Scientist: The target is a Heliobacteriaceae protein annotated as containing the RNA-binding domain of ribosome-associated quality control protein P2: MVSFLIEMTKGRGKFLEHVAEDMREPLGRLIDQAELCQRSGKVQYSNFLEPFLFEKASQLLQGYSALYFYLDGGYEEAERKRFILYPYEYDKADNNLQWLKGELAKGHGKVKHRDYLGSLLGIGIGREKIGDLKITEKGCAVVVDATLAPYIESHWREVNKYGIEVSAISVGEIPPFLEEGKIRSITVSSLRTDAIIAAVWSLSRSKAAELVQKGLLRVNGRETSRIDFVIEDQDLLSLRGYGRARVQEITGTTKKGRISLKIWQPVEL

The starting nanobody, numbered sequentially, is: QVQLVESGGGLVQAEGSLRLSCLVSGDSFYYNQMGWYRQAPGKQREFVARIVGFGSAKYADSVRGRFTISKDNSKKTLYLQMGSLQPEDTAVYYCRLLAPGAYWGQGTQVTVSS

Predicted structure:
């Protein structure tokens, strides 16, 4: 579908008129990179993208006949990932990703994800160059564009007035992540956002609808304000003020026609 | 860890049919390019078919019209339906996923007798 539209419109602007507004800039950049890859014959690396872009971006890239690509966030369960674009049919192009480990001095138990991310942004690194950041026992681990790793190692020196020791590590050296989850079963009358949110966070349907309409829900990283948006298997949910959840499995229909699901939620620390 | 598990090969008479399957673990199945390649004795591995889009396919000229590539997202399985098989289609068939680590399957033998 997308490749057909690109061929018919023969232009960046015409394709972009047919996508949602919040997709236009990131997809426009991806088009530019795909064309540069073809013109230059050199590997191109996209910014880290949120999951809501993956399907449309993949459709777009498949429209280029002599372009190869893969999606990588540095580990299997990554939420934020980049596209690696290359013009040849070899087995591998380098992903240009670097894991960094950040370790804090004693007393760091109250340092949270937003604190680590905020301090990293504070040294001038754009969010688009940062993949997932995960809390570890001694601090954090984060995936970044490899070209920025030396700068980050040199300039990322504190978080919430605690000193942080940053070092580049290989995949085999990644410390265990602290975010543990619990899977539980729920039933809902429908897969609508208001129904799912209400069941996941034990809210009334009206309260869930209110929070969704206020723009506090993200689905796969995309702000979603419609109470009747349909939630799908493997969707990542983030509700500001309440937490995160994943639709682990849509398991079936109960005897009374309700829909049964397994939901993964992190355990609050 | 992404794994590819191939099945469906075997011995078949000329003009017969086979369906190859490739079961894929992990999220890489949904958004990355996938395809089939083959290697006959004494020859280099060659392209057979690839999913180019969400349902779109590209074929080597030698198999166009006889082979059909498809995928079932719910089962994370890539298929190759092979029809009108000829002795020259005899080869080890490999599933490929263009993902981190450049994954290949172990191969499944297809033998077409005259």
């Amino acid at each position: 579908m997308v490749s057909f539209l690109i061929e018919m419109t023969k232009g960046r602007g015409k394709f972009l008129e047919h996508v949602a507004e919040d997709m236009r800039e990131p997809l426009g950049r991806l088009i530019d990179q795909a064309e540069l890859c073809q013109r230059s014959g050199k590997v191109q690396y996209s910014n880290f993208l949120e999951p809501f872009l993956f399907e449309k971006a993949s459709q777009l890239l498949q429209g280029y006949s002599a372009l190869y690509f893969y999606l990588d966030g540095g580990y299997e369960e990554a939420e934020r990932k980049r596209f690696i674009l290359y013009p040849y049919e070899y087995d591998k192009a380098d992903n240009n990703l670097q894991w960094l480990k950040g370790e804090l001095a004693k007393g760091h138990g109250k340092v949270k994800h937003r604190d680590y991310l905020g301090s990293l942004l504070g040294i001038g690194i754009g969010r688009e160059k940062i993949g997932d950041l995960k809390i570890t026992e001694k601090g954090c681990a984060v995936v970044v564009d490899a070209t920025l790793a030396p700068y980050i190692e040199s300039h990322w020196r504190e978080v919430n007035k605690y000193g942080i020791e940053v070092s580049a590590i290989s995949v085999g050296e990644i410390p265990p992540f602290l975010e543990e989850g619990k899977i539980r079963s729920i039933t809902v009358s429908s897969l609508r956002t208001d129904a799912i949110i209400a069941a996941v966070w034990s809210l009334s349907r009206s309260k869930a609808a209110e929070l969704v309409q206020k723009g506090l829900l993200r689905v796969n990283g995309r702000e979603t304000s419609r109470i009747d948006f349909v939630i799908e298997d493997q969707d990542l949910l983030s509700l500001r003020g309440y937490g995160r959840a994943r639709v682990q499995e849509i398991t079936g229909t109960t005897k009374k026609g309700r829909i049964s699901l397994k939901i993964w939620q992190p355990v609050e620390l | 860890q992404v794994q590819l598990v191939e099945s469906g090969g075997g011995l078949v008479q000329a003009e017969g049919s086979l369906r190859l399957s490739c079961l894929v673990s992990g999220d890489s199945f949904y958004y990355n390019q996938m395809g089939w390649y083959r290697q006959a004795p004494g020859k280099q591995r060659e392209f057979v078919a690839r999913i180019v889009g969400f349902g779109s396919a590209k074929y080597a000229d030698s198999v166009r019209g006889r082979f059909t590539i498809s995928k079932d997202n719910s089962k994370k399985t890539l298929y190759l339906q092979m029809g009108s098989l000829q002795p020259e289609d005899t080869a080890v068939y490999y599933c490929r996923l263009l993902a981190p680590g450049a994954y290949w399957g172990q191969g499944t033998q297809v033998t077409v007798s005259s």

Where is the site?

Colleague: It spans the target's helical stretch from Phe54 to Gly63, the strand carrying Tyr68 to Asp72, and loops including Glu89 to Asn95. The starting nanobody has no reliable pose. Every structure and effect on binding here is computed, not measured.

Scientist: Briefly: N32H/L98Y and binding?

Colleague: Predicted to impair it. With these aromatic rings in CDR1 and CDR3 the nanobody still finds no clear placement, so contacts cannot explain the drop.

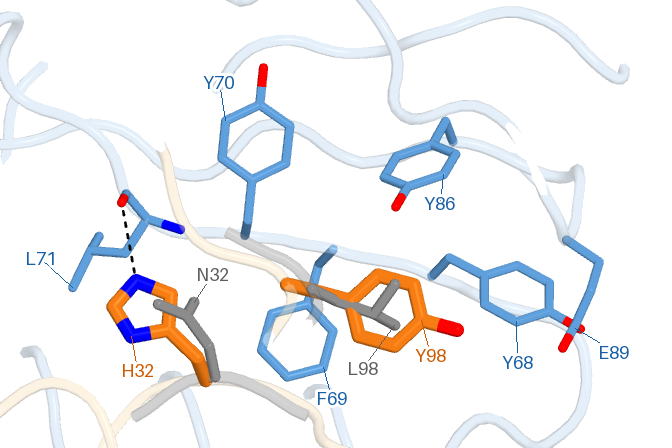
N32H/L98Y near target Tyr68, Tyr70 and Tyr86, with old side chains gray, new ones orange and target residues blue. These views use one predicted model apiece and draw its polar contacts as dashes; a bond that most other predictions lack is treated as absent in the text.

Scientist: Does N32F/F54L/A102R tend to improve or spoil binding?

Colleague: It tends to spoil it, in the predictions. All three CDRs change, but the pose remains uncertain, so we keep the starting design.

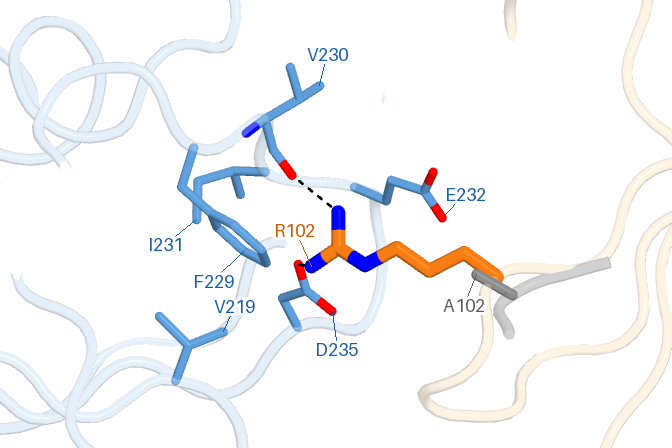
A102R with target Phe229, Glu232 and Asp235, the old binder laid onto the new pose.

Scientist: If F54S/S56P were built, would it beat the starting design?

Colleague: Most likely, yes, by the predictions. A pose now emerges. In CDR2, Ser54 grazes the target's Gln59, and the backbone of Pro56 hydrogen-bonds to the target's Gln62. Shedding a bulky ring and stiffening the loop may help it settle against the helix. This becomes the best design so far.

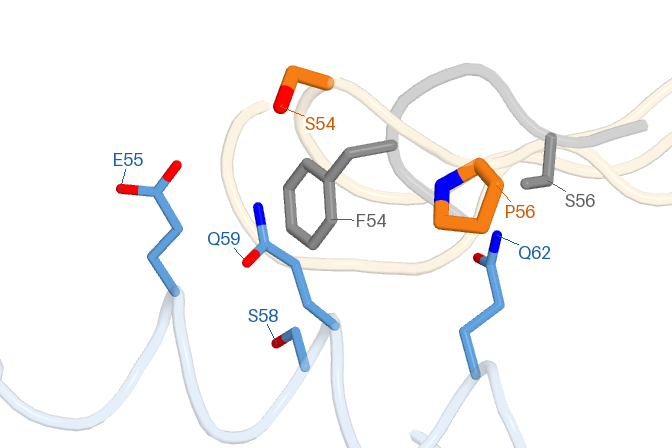
F54S/S56P with target Glu55, Gln59 and Gln62.

Scientist: Rank Q33Y/R50Q against that design.

Colleague: The best design so far is predicted to bind much more strongly, and the mutant loses its defined pose. Gln33 in CDR1 lay against the target's Phe69 and hydrogen-bonded to its backbone. Arg50 in CDR2 rested on the target's Tyr68 and formed a salt bridge with Glu89. Losing the amide, the charge or both could be responsible.

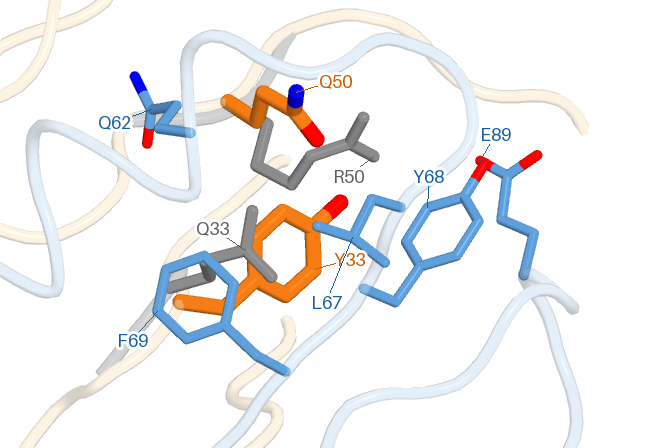
Q33Y/R50Q laid onto the earlier pose, with target Tyr68, Phe69 and Glu89.

Scientist: And N32Y/Q33F?

Colleague: Predicted to impair binding badly, again leaving no trustworthy pose. Asn32 sat against the target's Tyr70 and hydrogen-bonded to the backbone of Leu71, while Gln33 did likewise at Phe69. Small amides suit exposed backbone, and rings probably cannot reproduce that fit.

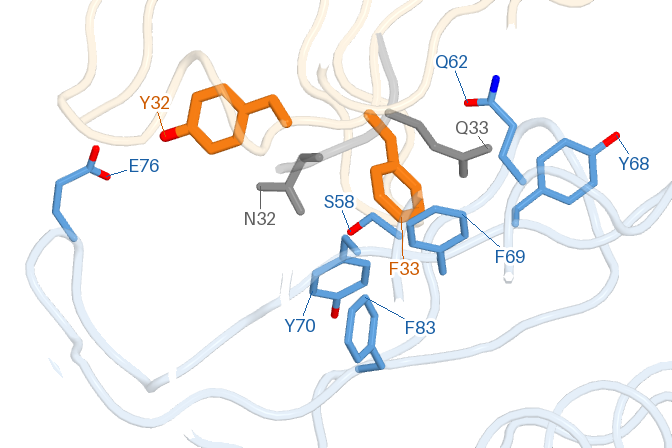
N32Y/Q33F laid onto the earlier pose, with target Tyr68, Phe69 and Tyr70.

Scientist: Which way does Y31F/V52A move binding?

Colleague: Toward a large predicted improvement, so both changes stay. Phe31 keeps the tyrosine's contacts, packing against the target's Phe54, Glu55 and Leu71, with a backbone hydrogen bond to Ser58. Val52 touched the target's Ser58 and Gln62, with a backbone hydrogen bond to the latter; Ala52 instead nestles against Gln62 and Phe69.

The binder's Gln33 also gains hydrogen bonds to the target's Gln62 and Leu67 backbone, plus packing against Tyr68. The smaller alanine may allow closer seating, though neither change is tested alone.

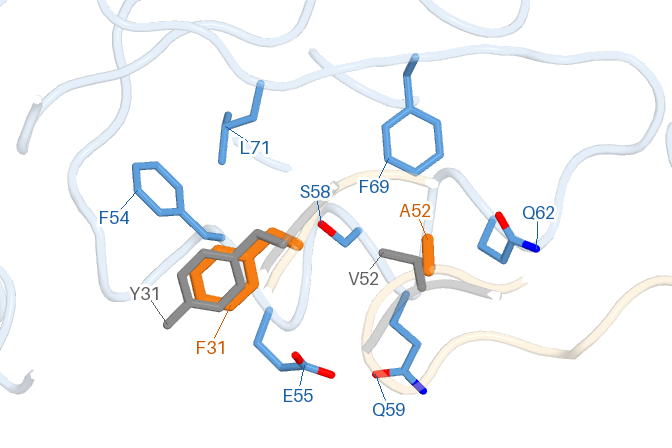
Y31F/V52A with target Phe54, Gln62, Phe69 and Leu71.

Scientist: Would F31Y/G53N/P100G beat the best design so far?

Colleague: Probably not; it is predicted to fall short. Tyr31 keeps the same partners, and Asn53, like the glycine, only skims the target's helix. In CDR3, Pro100 rested on the target's Tyr70, which Gly100 merely brushes. The binder's Ala52 also loses the target's Phe69, and Ser54 loses the two hydrogen bonds it had been making to Glu55. That suggests CDR2 sits less snugly.

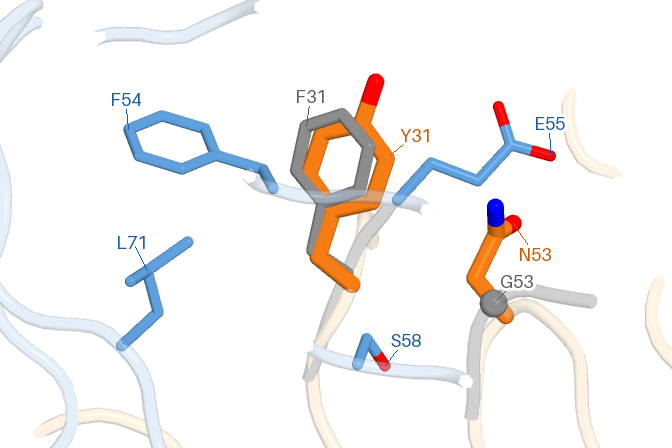
F31Y/G53N with target Phe54, Glu55, Ser58 and Leu71.

Scientist: How does P56T/A99M/A102Y rank?

Colleague: Far below the best design so far in predicted binding, with no settled pose. Pro56 lay against the target's Gln62 and Gly63, Ala99 lightly touched Tyr70, and Ala102 met Asp91. A looser CDR2 or a crowded CDR3 could each explain it.

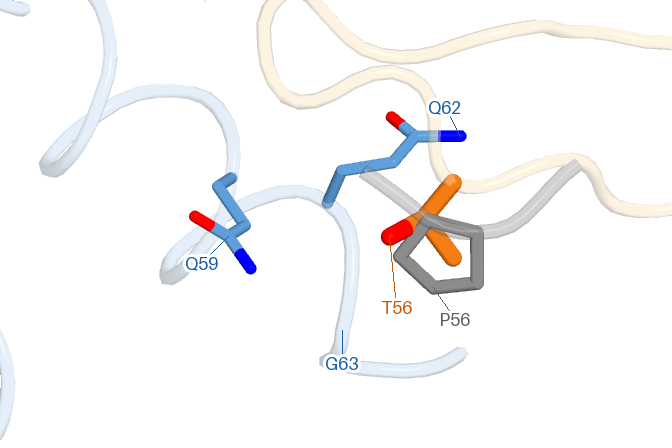
P56T laid onto the earlier pose, with target Gln59, Gln62 and Gly63.

Scientist: Briefly: G101Y/A102N?

Colleague: A large predicted loss, and the pose becomes uncertain. Gly101 had no lasting target contact, but glycine permits backbone turns that tyrosine resists. Asparagine may also fit poorly where the binder's small Ala102 met the target's Asp91.

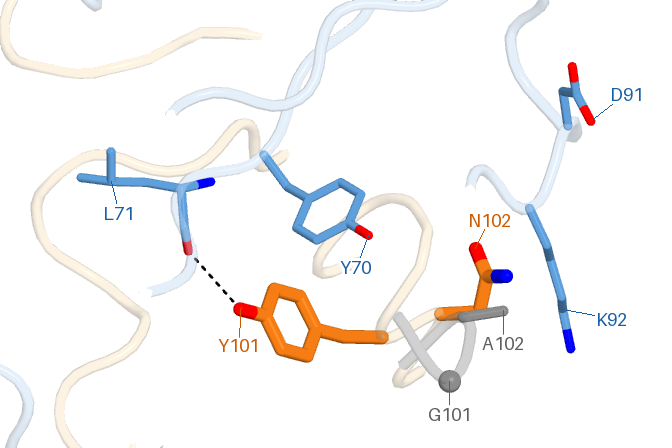
G101Y/A102N with target Tyr70, Asp91 and Lys92.

Scientist: Does P56D/P100I/A102V help or hurt?

Colleague: It is expected to hurt greatly, with no dependable placement. Both prolines go, one from the target's Gln62 and Gly63, the other from Tyr70. Isoleucine and valine branch close to the backbone, which might distort CDR3, but the three effects cannot be separated.

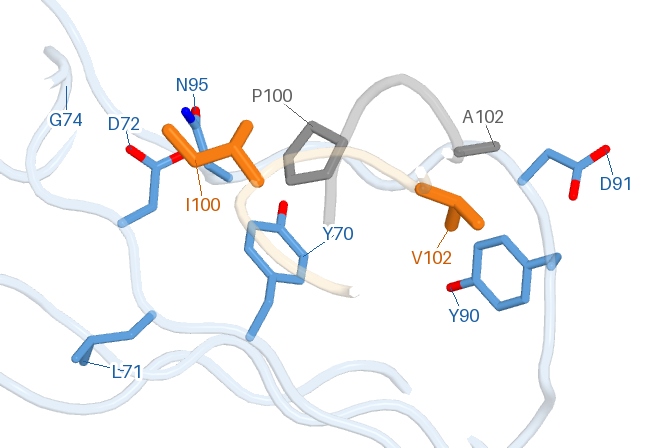
P100I/A102V laid onto the earlier pose, with target Tyr70 and Asp91.

Scientist: Would S54P/L98M come out ahead?

Colleague: Probably not; its predicted binding falls far short. Met98 lies against the target's Tyr68 just as leucine did, which points suspicion at Pro54. Proline has neither a hydroxyl nor a backbone NH, and both of serine's hydrogen bonds to the target's Glu55 disappear. The binder's Pro56 and Lys58 also lose packing against the helix, though Asp27 gains contact with the target's Glu76.

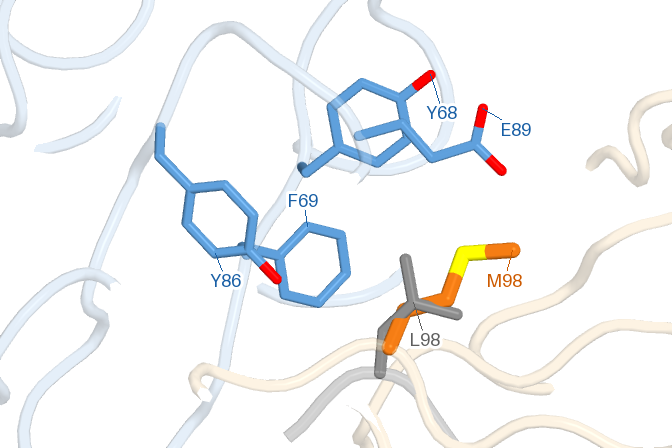
L98M with target Tyr68, Phe69, Tyr86 and Glu89.

Scientist: Rank R96K/L98N/P100L against the best design so far.

Colleague: The mutant appears stronger in the predictions, so all three changes carry forward. Lys96 keeps arginine's salt bridge to the target's Glu89, but drops the one to Asp91 and a hydrogen bond to the Tyr90 backbone. Asn98 trades packing on the target's Tyr68 for a hydrogen bond to Tyr86. Leu100 leaves the target's Tyr70 to lie against Asp94 and Asn95, pairing backbone to backbone with Ala93.

These new CDR3 contacts may outweigh the losses, which include the hydrogen bond from the binder's Phe31 to the target's Ser58.

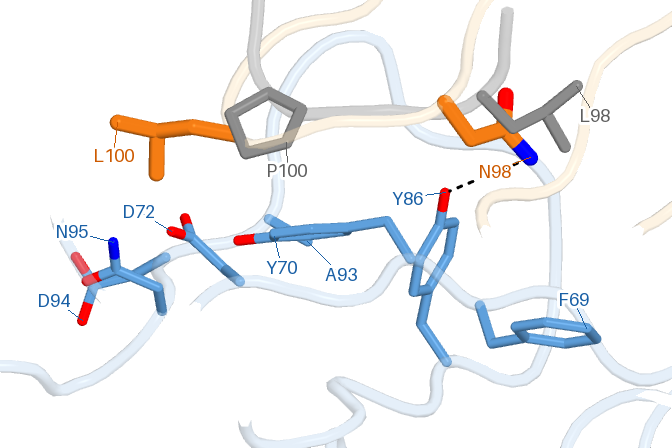
L98N/P100L with target Tyr86, Ala93, Asp94 and Asn95.

Scientist: What does A52I/N98P do?

Colleague: It sharply impairs predicted binding, and no convincing pose remains. Isoleucine may overfill the space Ala52 occupied between the target's Gln62 and Phe69. Proline cannot make Asn98's hydrogen bond to the target's Tyr86, and could bend CDR3.

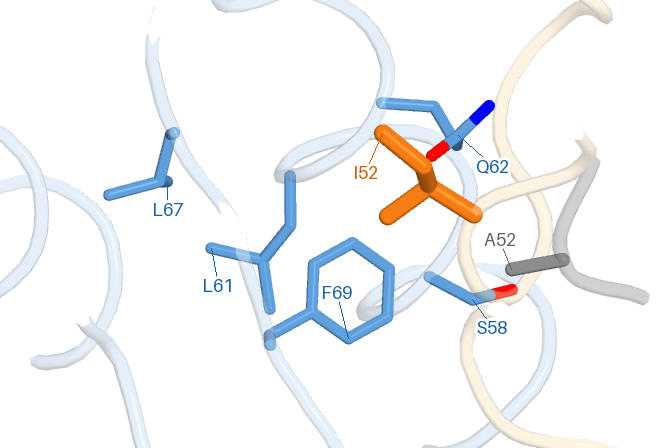
A52I laid onto the earlier pose, with target Ser58, Gln62 and Phe69.

Scientist: Does A52G/K96R/N98L improve or spoil binding?

Colleague: It is predicted to spoil it. Gly52 makes a backbone hydrogen bond to the target's Gln62 but loses alanine's packing. Arg96 contacts the target's Tyr90 and Glu89 backbone, without the salt bridge. Leu98 returns to the target's Tyr68, giving up Tyr86. Two new backbone hydrogen bonds to the target's Ser58 apparently fail to compensate, and the binder's Asp27 now sits close to the like-charged target Glu76.

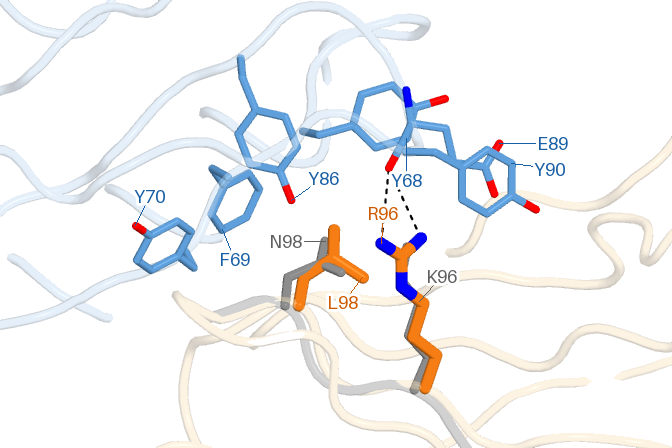
K96R/N98L with target Tyr68, Tyr86, Glu89 and Tyr90.

Scientist: Which design is best overall?

Colleague: The one carrying Y31F/V52A/F54S/S56P/R96K/L98N/P100L. It has a confidently modelled interface and far better predicted binding than the start: QVQLVESGGGLVQAEGSLRLSCLVSGDSFYFNQMGWYRQAPGKQREFVARIAGSGPAKYADSVRGRFTISKDNSKKTLYLQMGSLQPEDTAVYYCKLNALGAYWGQGTQVTVSS

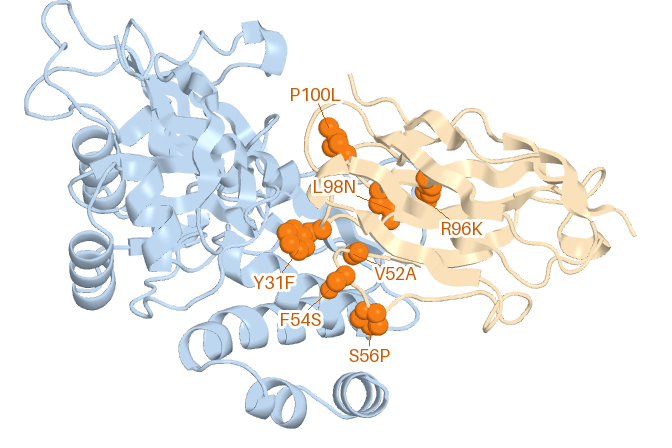
The final complex, target pale blue and binder pale orange, with side chains that differ from the start as orange spheres.

Scientist: So what does this target want from a binder?

Colleague: Changes came in groups, so preferences at single positions are inferences. In CDR1, the predictions favor an aromatic ring at 31 against the target's Phe54 and Leu71, with amides at 32 and 33 bonding to the backbone from Leu67 to Leu71. In CDR2, they favor Arg50 against the target's Tyr68 and a compact loop along the helix: alanine at 52, serine at 54 for Glu55, and proline at 56 for Gln62.

In CDR3, they favor lysine at 96 for the target's Glu89, which the binder's framework Tyr37 also hydrogen-bonds to. Asparagine at 98 suits the target's Tyr86, leucine at 100 its Ala93 to Asn95 stretch, and alanine at 102 its Asp91.

They disfavor mutants with rings at 32 or 33, isoleucine or glycine at 52, proline at 54 or 98, no proline at 56, or larger side chains at 101 and 102.